Side-chain swaps in a minibinder against a Novosphingobium calcium-binding protein

The target was a calcium-binding protein from Novosphingobium sp., possibly a single domain of it, with the sequence: MARIFLSEGETYGTIGPFSATDVIGTNGNETVYVAGNGNAIFDPSFNRGGDEIIIDGDAATFEGARSGSSFLVTGGIGAQIVIPVGAGGTTLTFDDGSFTLLFDGTNVLLGAQVITASPETLDDLESMPALSASFEGPPADTTPPVDSNVLNLG

The starting binder had the sequence: SLAERLRREFEDAFYSLLRENPGLSPFEVLSRVAFKVFDEASSEREREIYSDVWREMDREVDRLEAQ

Predicted starting complex, target first:
């Protein structure tokens, strides 16, 4: 197991298959490259918005599933990638497109595809026009998650 | 120790929020708690500890949701 600590704004990569890589980011915007057989676990700093994970391969060569509070990417030429999901979102970029991974309060979404606990091929990501300039504004908006007041430590 | 204190803080926040909000899934509870603790972390060591706890809790969420 390798562990890396990114600097704010860092572009890092490429994460390969030889050692499971635990990526610890910052509250800033980081970019990380992962090989098509990469083995990576991203910490929850990656679900705040502005981070990008670039995965080598076309999206439909992978499967995705919910796992814990995360999105698990498997398939390709042997990937195992764990990405935390939150309302702030994370950009996942494949060879054939970029899509937002986010939790909308009910569902985990990658682009237009609803992600379930069952592994499914990532081939439903584009149900919208090719330009992502649709009315799909972020549901989270610019405010912090509303539950900061609910995280009463008592 | 710092690790023990931060682990306890994380776990207490998770189970308190889960207990007090039966309409929230364990997935959403963990996502919210993790967001808060990582937002508030002030050092690489704190982020490292919270990351370790988060991975353990992520497996617990899997277990709870499989029931």

All structures and binding outcomes described here were computed, and none was measured experimentally.

Mutant 1 put asparagine in place of Glu28 and valine in place of Phe38 in the binder's second helix. It was predicted to destabilize the complex relative to the starting design, which remained the template for further swaps. Glu28 had rested against target Phe103, and Phe38 against target Asp43 and Pro44. The shorter side chains may have fallen short of these partners, but the mutant could not be placed reliably enough to tell.

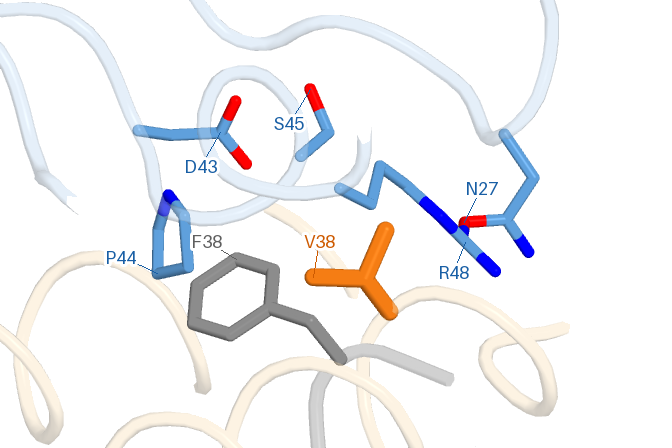
Valine in place of Phe38 near target Asp43, Pro44 and Ser45, with the old side chain gray, the new one orange and target residues blue. Throughout, dashed lines are the polar contacts of just the one model drawn; only those that persist from model to model count as bonds in the text.

Mutant 2 carried valine in place of Trp54 and serine in place of Asp62, both in the third helix. This pair was predicted to destabilize the complex and was dropped. Trp54 had lain against target Pro44 and Pro84 and hydrogen-bonded to Ser69, while Asp62 bonded to target Ser67 and the Gly68 backbone. No dependable structure emerged, but valine offers neither a broad ring nor a side-chain donor, and serine lacks aspartate's reach.

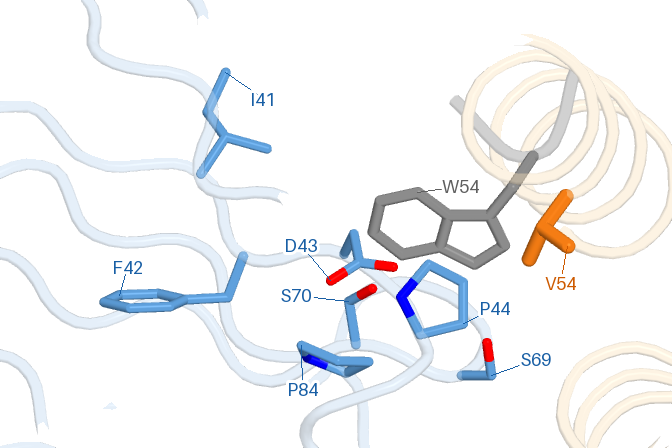
Valine in place of Trp54, with target Pro44, Ser69 and Pro84.

With tryptophan in place of Phe38 and tyrosine in place of Asp58, mutant 3 was predicted to destabilize the complex severely. Asp58 had sat against target Gly68, hydrogen-bonding to Ser69 and Ser70. A large ring may not fit so close to this loop, and tryptophan may have crowded target Pro44, although the mutant's position was uncertain. The template was kept.

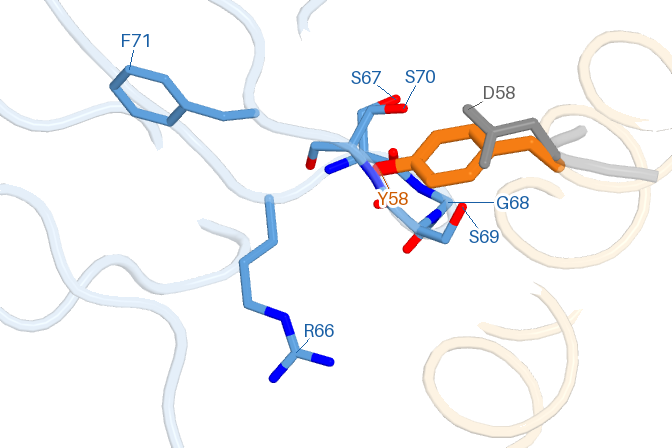
Tyrosine in place of Asp58, overlaid on the template's pose beside target Gly68, Ser69 and Ser70.

Mutant 4 combined leucine in place of Ser31, glutamine in place of Phe35 and glutamine in place of Glu48. Predicted stability was essentially unchanged, and the swaps were not retained. Leu31 traded a hydrogen bond to the target's Val85 backbone for packing against Val85, Gly86 and Phe103. Gln35 lost touch with target Arg48, and neutral Gln48 stayed against target Arg3 and Phe5 but gave up the Arg3 salt bridge and contact with Ile24. The added nonpolar packing may have offset these losses.

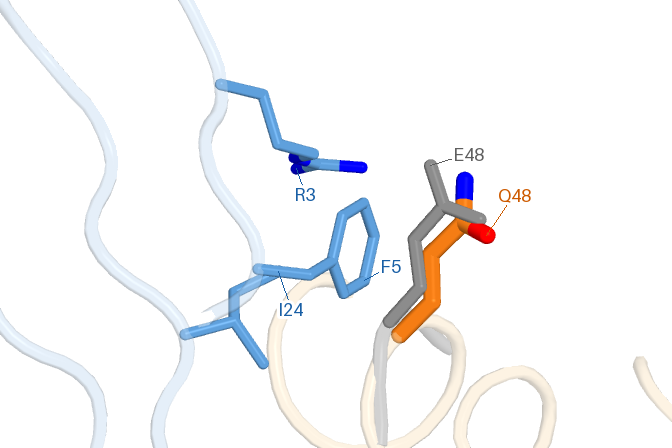
Glutamine in place of Glu48, with target Arg3, Phe5 and Ile24.

Mutant 5 introduced glutamate in place of Asp39, histidine in place of Glu44 and asparagine in place of Asp58. It was predicted to stabilize the complex and became the template. Glu39 preserved the salt bridge to target Arg48 and added a hydrogen bond, involving backbone, with target Asn27. His44 lay against target Phe5, as the glutamate had, and its ring may suit that aromatic neighbor better. Asn58, similar in size to aspartate, kept the bonds to target Ser69 but not Ser70. No swap could be credited individually.

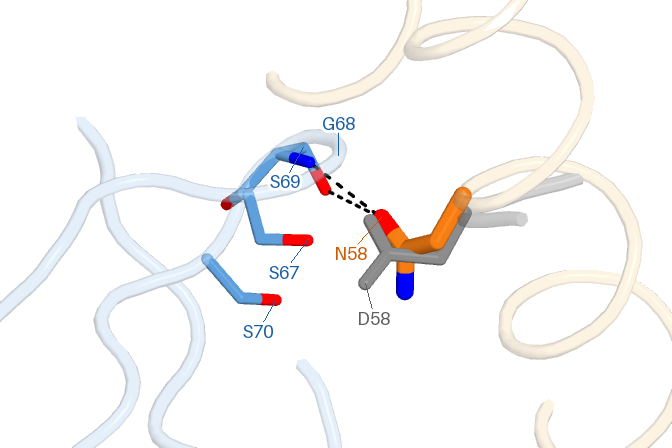
Asparagine in place of Asp58, with target Gly68, Ser69 and Ser70.

Leucine in place of Phe35 and phenylalanine in place of Val61 gave mutant 6, for which a large destabilization was predicted. The new side chains met the same target partners as the old, Arg48 and Gly68 respectively, and polar contacts even appeared elsewhere. The contacts therefore did not explain the result, and the template stood.

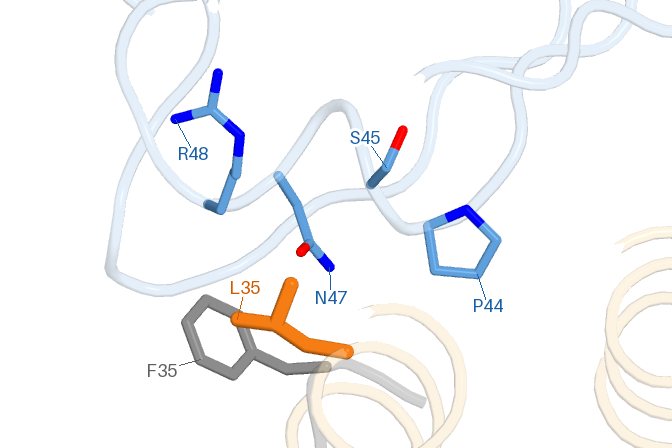
Leucine in place of Phe35, with target Pro44, Asn47 and Arg48.

Mutant 7 had tyrosine in place of Glu39, valine in place of His44 and isoleucine in place of Trp54. Together they were predicted to destabilize the complex greatly, and were discarded. The model gave no trustworthy arrangement. The swaps removed the charge that paired with target Arg48, the ring beside target Phe5 and the ring spanning target Pro44 and Pro84. Like valine before it, isoleucine at 54 had no side-chain group to bond with target Ser69.

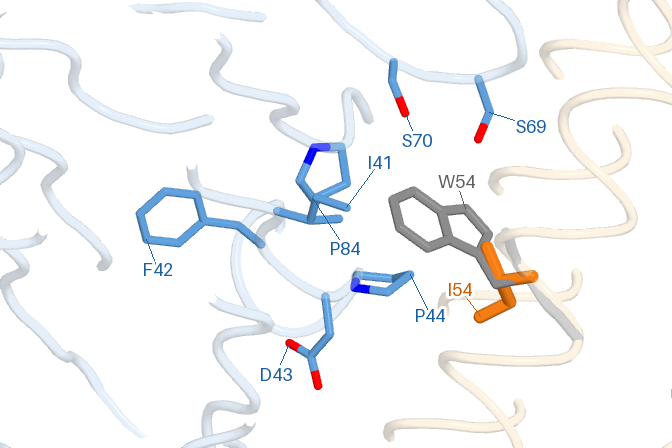
Isoleucine in place of Trp54, overlaid on the template's pose near target Pro44, Ser69 and Pro84.

In mutant 8, leucine stood in place of Glu39 and histidine in place of Asp52. The prediction was a strongly destabilized complex, so neither was adopted. Leu39 kept the hydrogen bond with target Asn27 and packed against it, but could not form the salt bridge to Arg48. His52 made no lasting contact, whereas Asp52 had paired with target Arg3. Losing both charge pairs probably outweighed any relief from the repulsion between Asp52 and target Asp22.

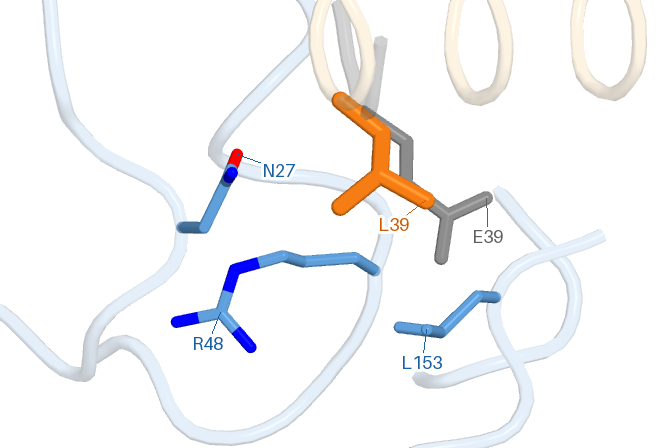
Leucine in place of Glu39, with target Asn27 and Arg48.

Mutant 9, with aspartate in place of both His44 and Asn58, was predicted to destabilize the complex and was set aside. Asp44 still touched target Phe5, and Asp58 regained the hydrogen bond to target Ser70, so lost contacts were not the evident cause. Read alongside mutant 5, the result suggested that a neutral side chain was preferable to an acid at one or both positions.

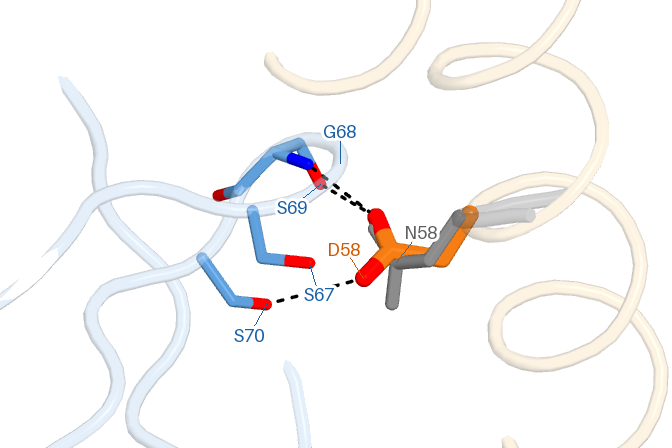
Aspartate in place of Asn58, with target Gly68, Ser69 and Ser70.

Mutant 10 put arginine in place of Phe35 and alanine in place of Phe38. These swaps were predicted to stabilize the complex and were carried forward. Arg35 lay along target Arg48 despite their like charges. Ala38 kept contact with target Pro44 and exchanged Asp43 for Ser45, while binder Ser31 gained hydrogen bonds to target Asn47. Removing the rings may have let the second helix settle closer to the target's short helical segment.

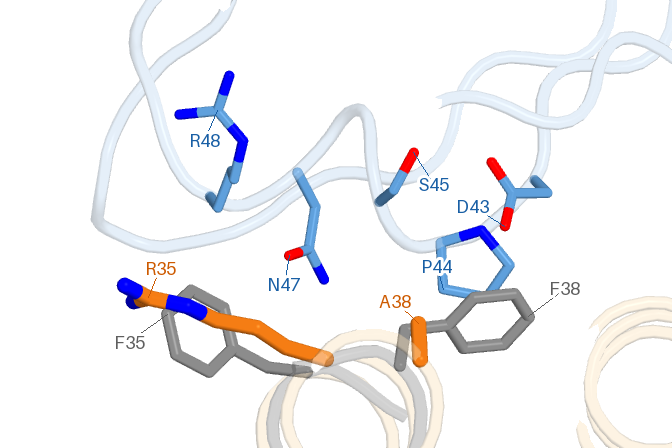
Alanine in place of Phe38 and arginine in place of Phe35, with target Pro44, Ser45, Asn47 and Arg48.

Lysine in place of Ser42 and tyrosine in place of Trp54 made mutant 11, which was predicted to stabilize the complex and took over as the template. Binder position 42, in a loop, had no persistent target contact before or after. Tyr54 preserved the packing on target Pro44 and Pro84 and the bond to Ser69, and added hydrogen bonds to the Ser69 backbone and Ser70. Binder Ser51 also bonded to target Asp22. A ring tipped with a hydroxyl was the likelier source of the gain, though it was not tested alone.

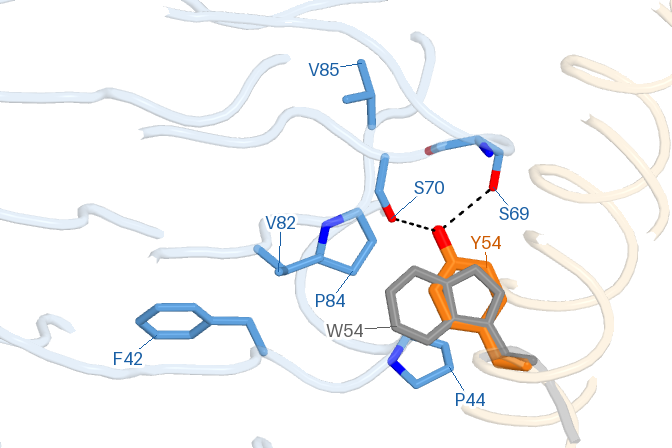
Tyrosine in place of Trp54, with target Pro44, Ser69, Ser70 and Pro84.

Mutant 12 contained aspartate in place of Glu39, isoleucine in place of Asn58 and lysine in place of Asp62. A large loss of stability was predicted, and the template was unchanged. In the template, Glu39 bonded with target Asn27, and Asn58 and Asp62 with the target stretch from Ser67 to Ser70. No credible pose was found, but isoleucine's side chain cannot hydrogen-bond and lysine's cannot act as an acceptor, so that network was probably disrupted.

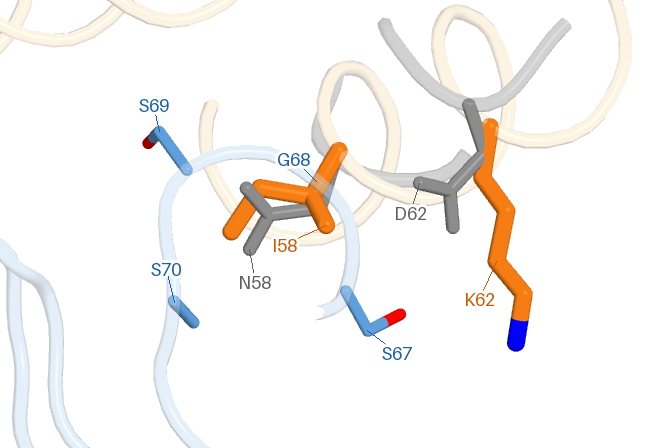
Lysine in place of Asp62 and isoleucine in place of Asn58, overlaid on the template's pose along target Ser67 to Ser70.

Arginine in place of Phe27, glycine in place of Ser51 and aspartate in place of Asn58 were combined in mutant 13. The complex was predicted to be greatly destabilized, and the mutant was rejected. Phe27 had nestled among target Val85, Phe103, Val108, Arg66, Gly68 and Ser69, a partly hydrophobic site unlikely to welcome a positive charge. Glycine removed the hydroxyl that bonded to target Asp22, and Asp58 restored an acid beside the serine loop. Without a reliable structure, their shares could not be separated.

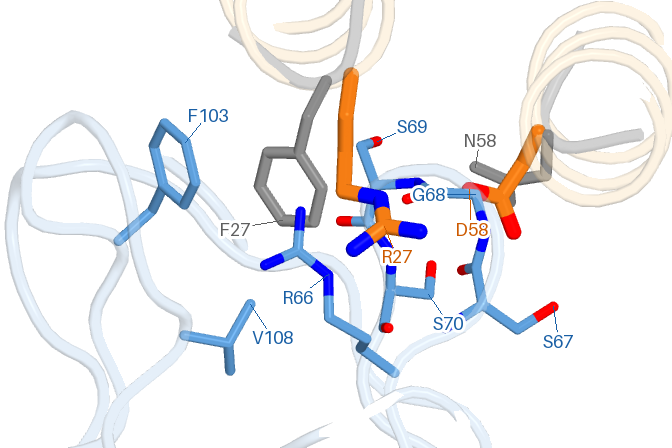
Arginine in place of Phe27 and aspartate in place of Asn58, overlaid on the template's pose near target Arg66, Ser69, Phe103 and Val108.

Mutant 14 used asparagine in place of Glu39 and glutamine in place of Asn58. It was predicted to destabilize the complex sharply and was not kept. Its binding mode was unresolved. Glutamine retains the amide, but its extra methylene may have carried that group past target Ser69 and Ser70. The loss of charge at 39, near target Asn27, may also have mattered.

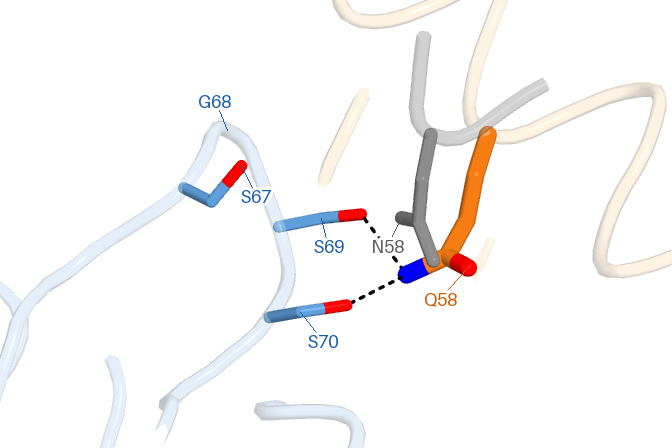
Glutamine in place of Asn58, with target Gly68, Ser69 and Ser70.

For mutant 15, with glutamate in place of His44 and methionine in place of Asp62, the model predicted a much less stable complex, leaving the template as it was. The binder could not be positioned with confidence. Glutamate beside target Phe5 had been tolerated in the starting design, so suspicion fell more on methionine, which cannot reproduce the carboxylate's hydrogen bonds to target Ser67 and Gly68.

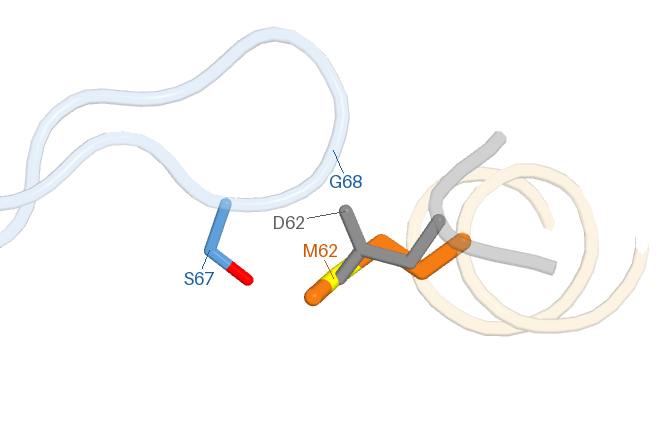
Methionine in place of Asp62, overlaid on the template's pose beside target Ser67 and Gly68.

Mutant 16 brought lysine in place of Glu28, threonine in place of Tyr54 and methionine in place of Val61. It was predicted to destabilize the complex heavily and was abandoned. No well-defined pose resulted. Threonine has a hydroxyl but is probably too short to span the target prolines and reach Ser69 and Ser70. The charge reversal beside target Phe103 and the longer side chain against target Gly68 may have contributed.

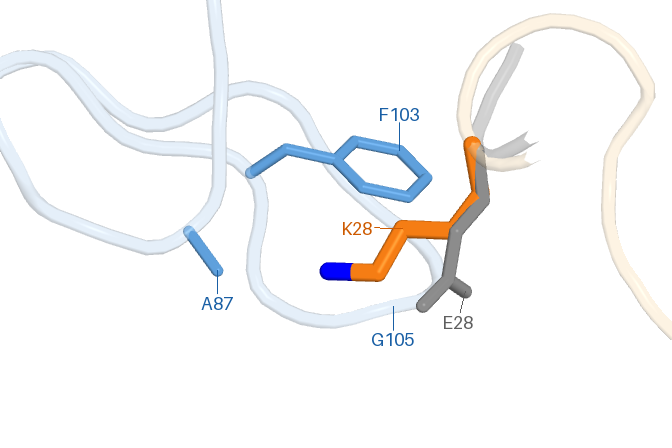
Lysine in place of Glu28, overlaid on the template's pose near target Ala87, Phe103 and Gly105.

Serine in place of Glu48 and phenylalanine in place of Asn58 defined mutant 17. Marked destabilization was predicted, and the template was retained. Glu48 had lain against target Arg3 and Phe5, which serine would struggle to reach. Phenylalanine put a bulky ring where a small amide had bonded to target Ser69 and Ser70. Both explanations were tentative, since the modelled placement was unreliable.

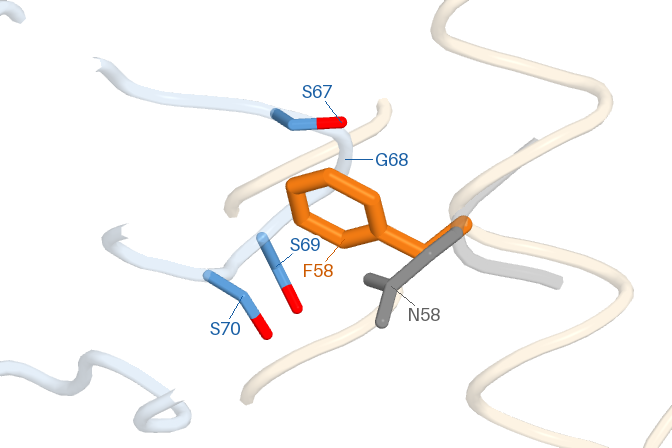
Phenylalanine in place of Asn58, with target Gly68, Ser69 and Ser70.

Mutant 18 had glycine in place of Arg35 and histidine in place of Arg55. The pair was predicted to stabilize the complex and was adopted. Gly35 left target Arg48 and only grazed Asn47. Arg55 had formed a salt bridge with target Asp22 but also sat near Arg3, whereas His55 packed against target Ile41 and hydrogen-bonded to the Phe42 backbone. Binder Ser51 moved from target Asp22 to Asp43. Both swaps withdrew a positive charge from beside a target arginine, which may have helped.

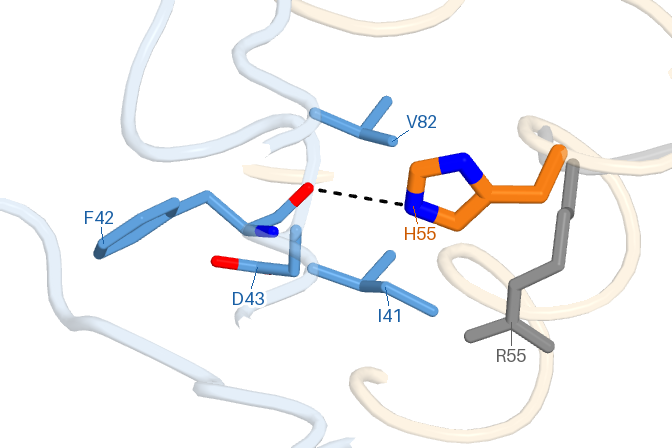
Histidine in place of Arg55, with the previous binder overlaid on the new pose near target Ile41, Phe42 and Asp43.

Mutant 18 was the best design overall, confidently modelled and predicted to form a far more stable complex than the start. It carried the swaps to Gly35, Ala38, Glu39, Lys42, His44, Tyr54, His55 and Asn58, giving the sequence: SLAERLRREFEDAFYSLLRENPGLSPFEVLSRVAGKVAEEAKSHREREIYSDVYHEMNREVDRLEAQ

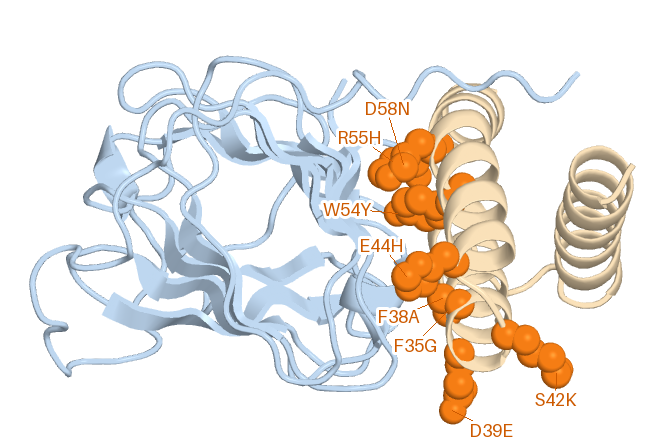
The final complex, with the target pale blue, the binder pale orange and side chains that differ from the start as orange spheres.

Taken together, the predictions favored aromatic residues at two binder positions: phenylalanine at 27, against target Val85, Phe103 and Val108, and a hydrogen-bonding ring at 54, preferably tyrosine, across target Pro44 and Pro84. Along target Ser67 to Ser70, they favored short polar side chains, asparagine at 58 and aspartate at 62, with a compact valine at 61. The best design also had little bulk at 35 and 38, Ser31 and Glu39 bonding with target Asn47 and Asn27, acids at 48 and 52 facing target Arg3, and histidines at 44 and 55 against target Phe5 and Ile41.

The predictions disfavored mutants that removed the ring at 27 or 54, lengthened 58 or made it nonpolar, enlarged 61, or replaced Asp62. Because every mutant combined swaps, these preferences remained inferences, best supported at positions 54, 58 and 62, where several different replacements pointed the same way.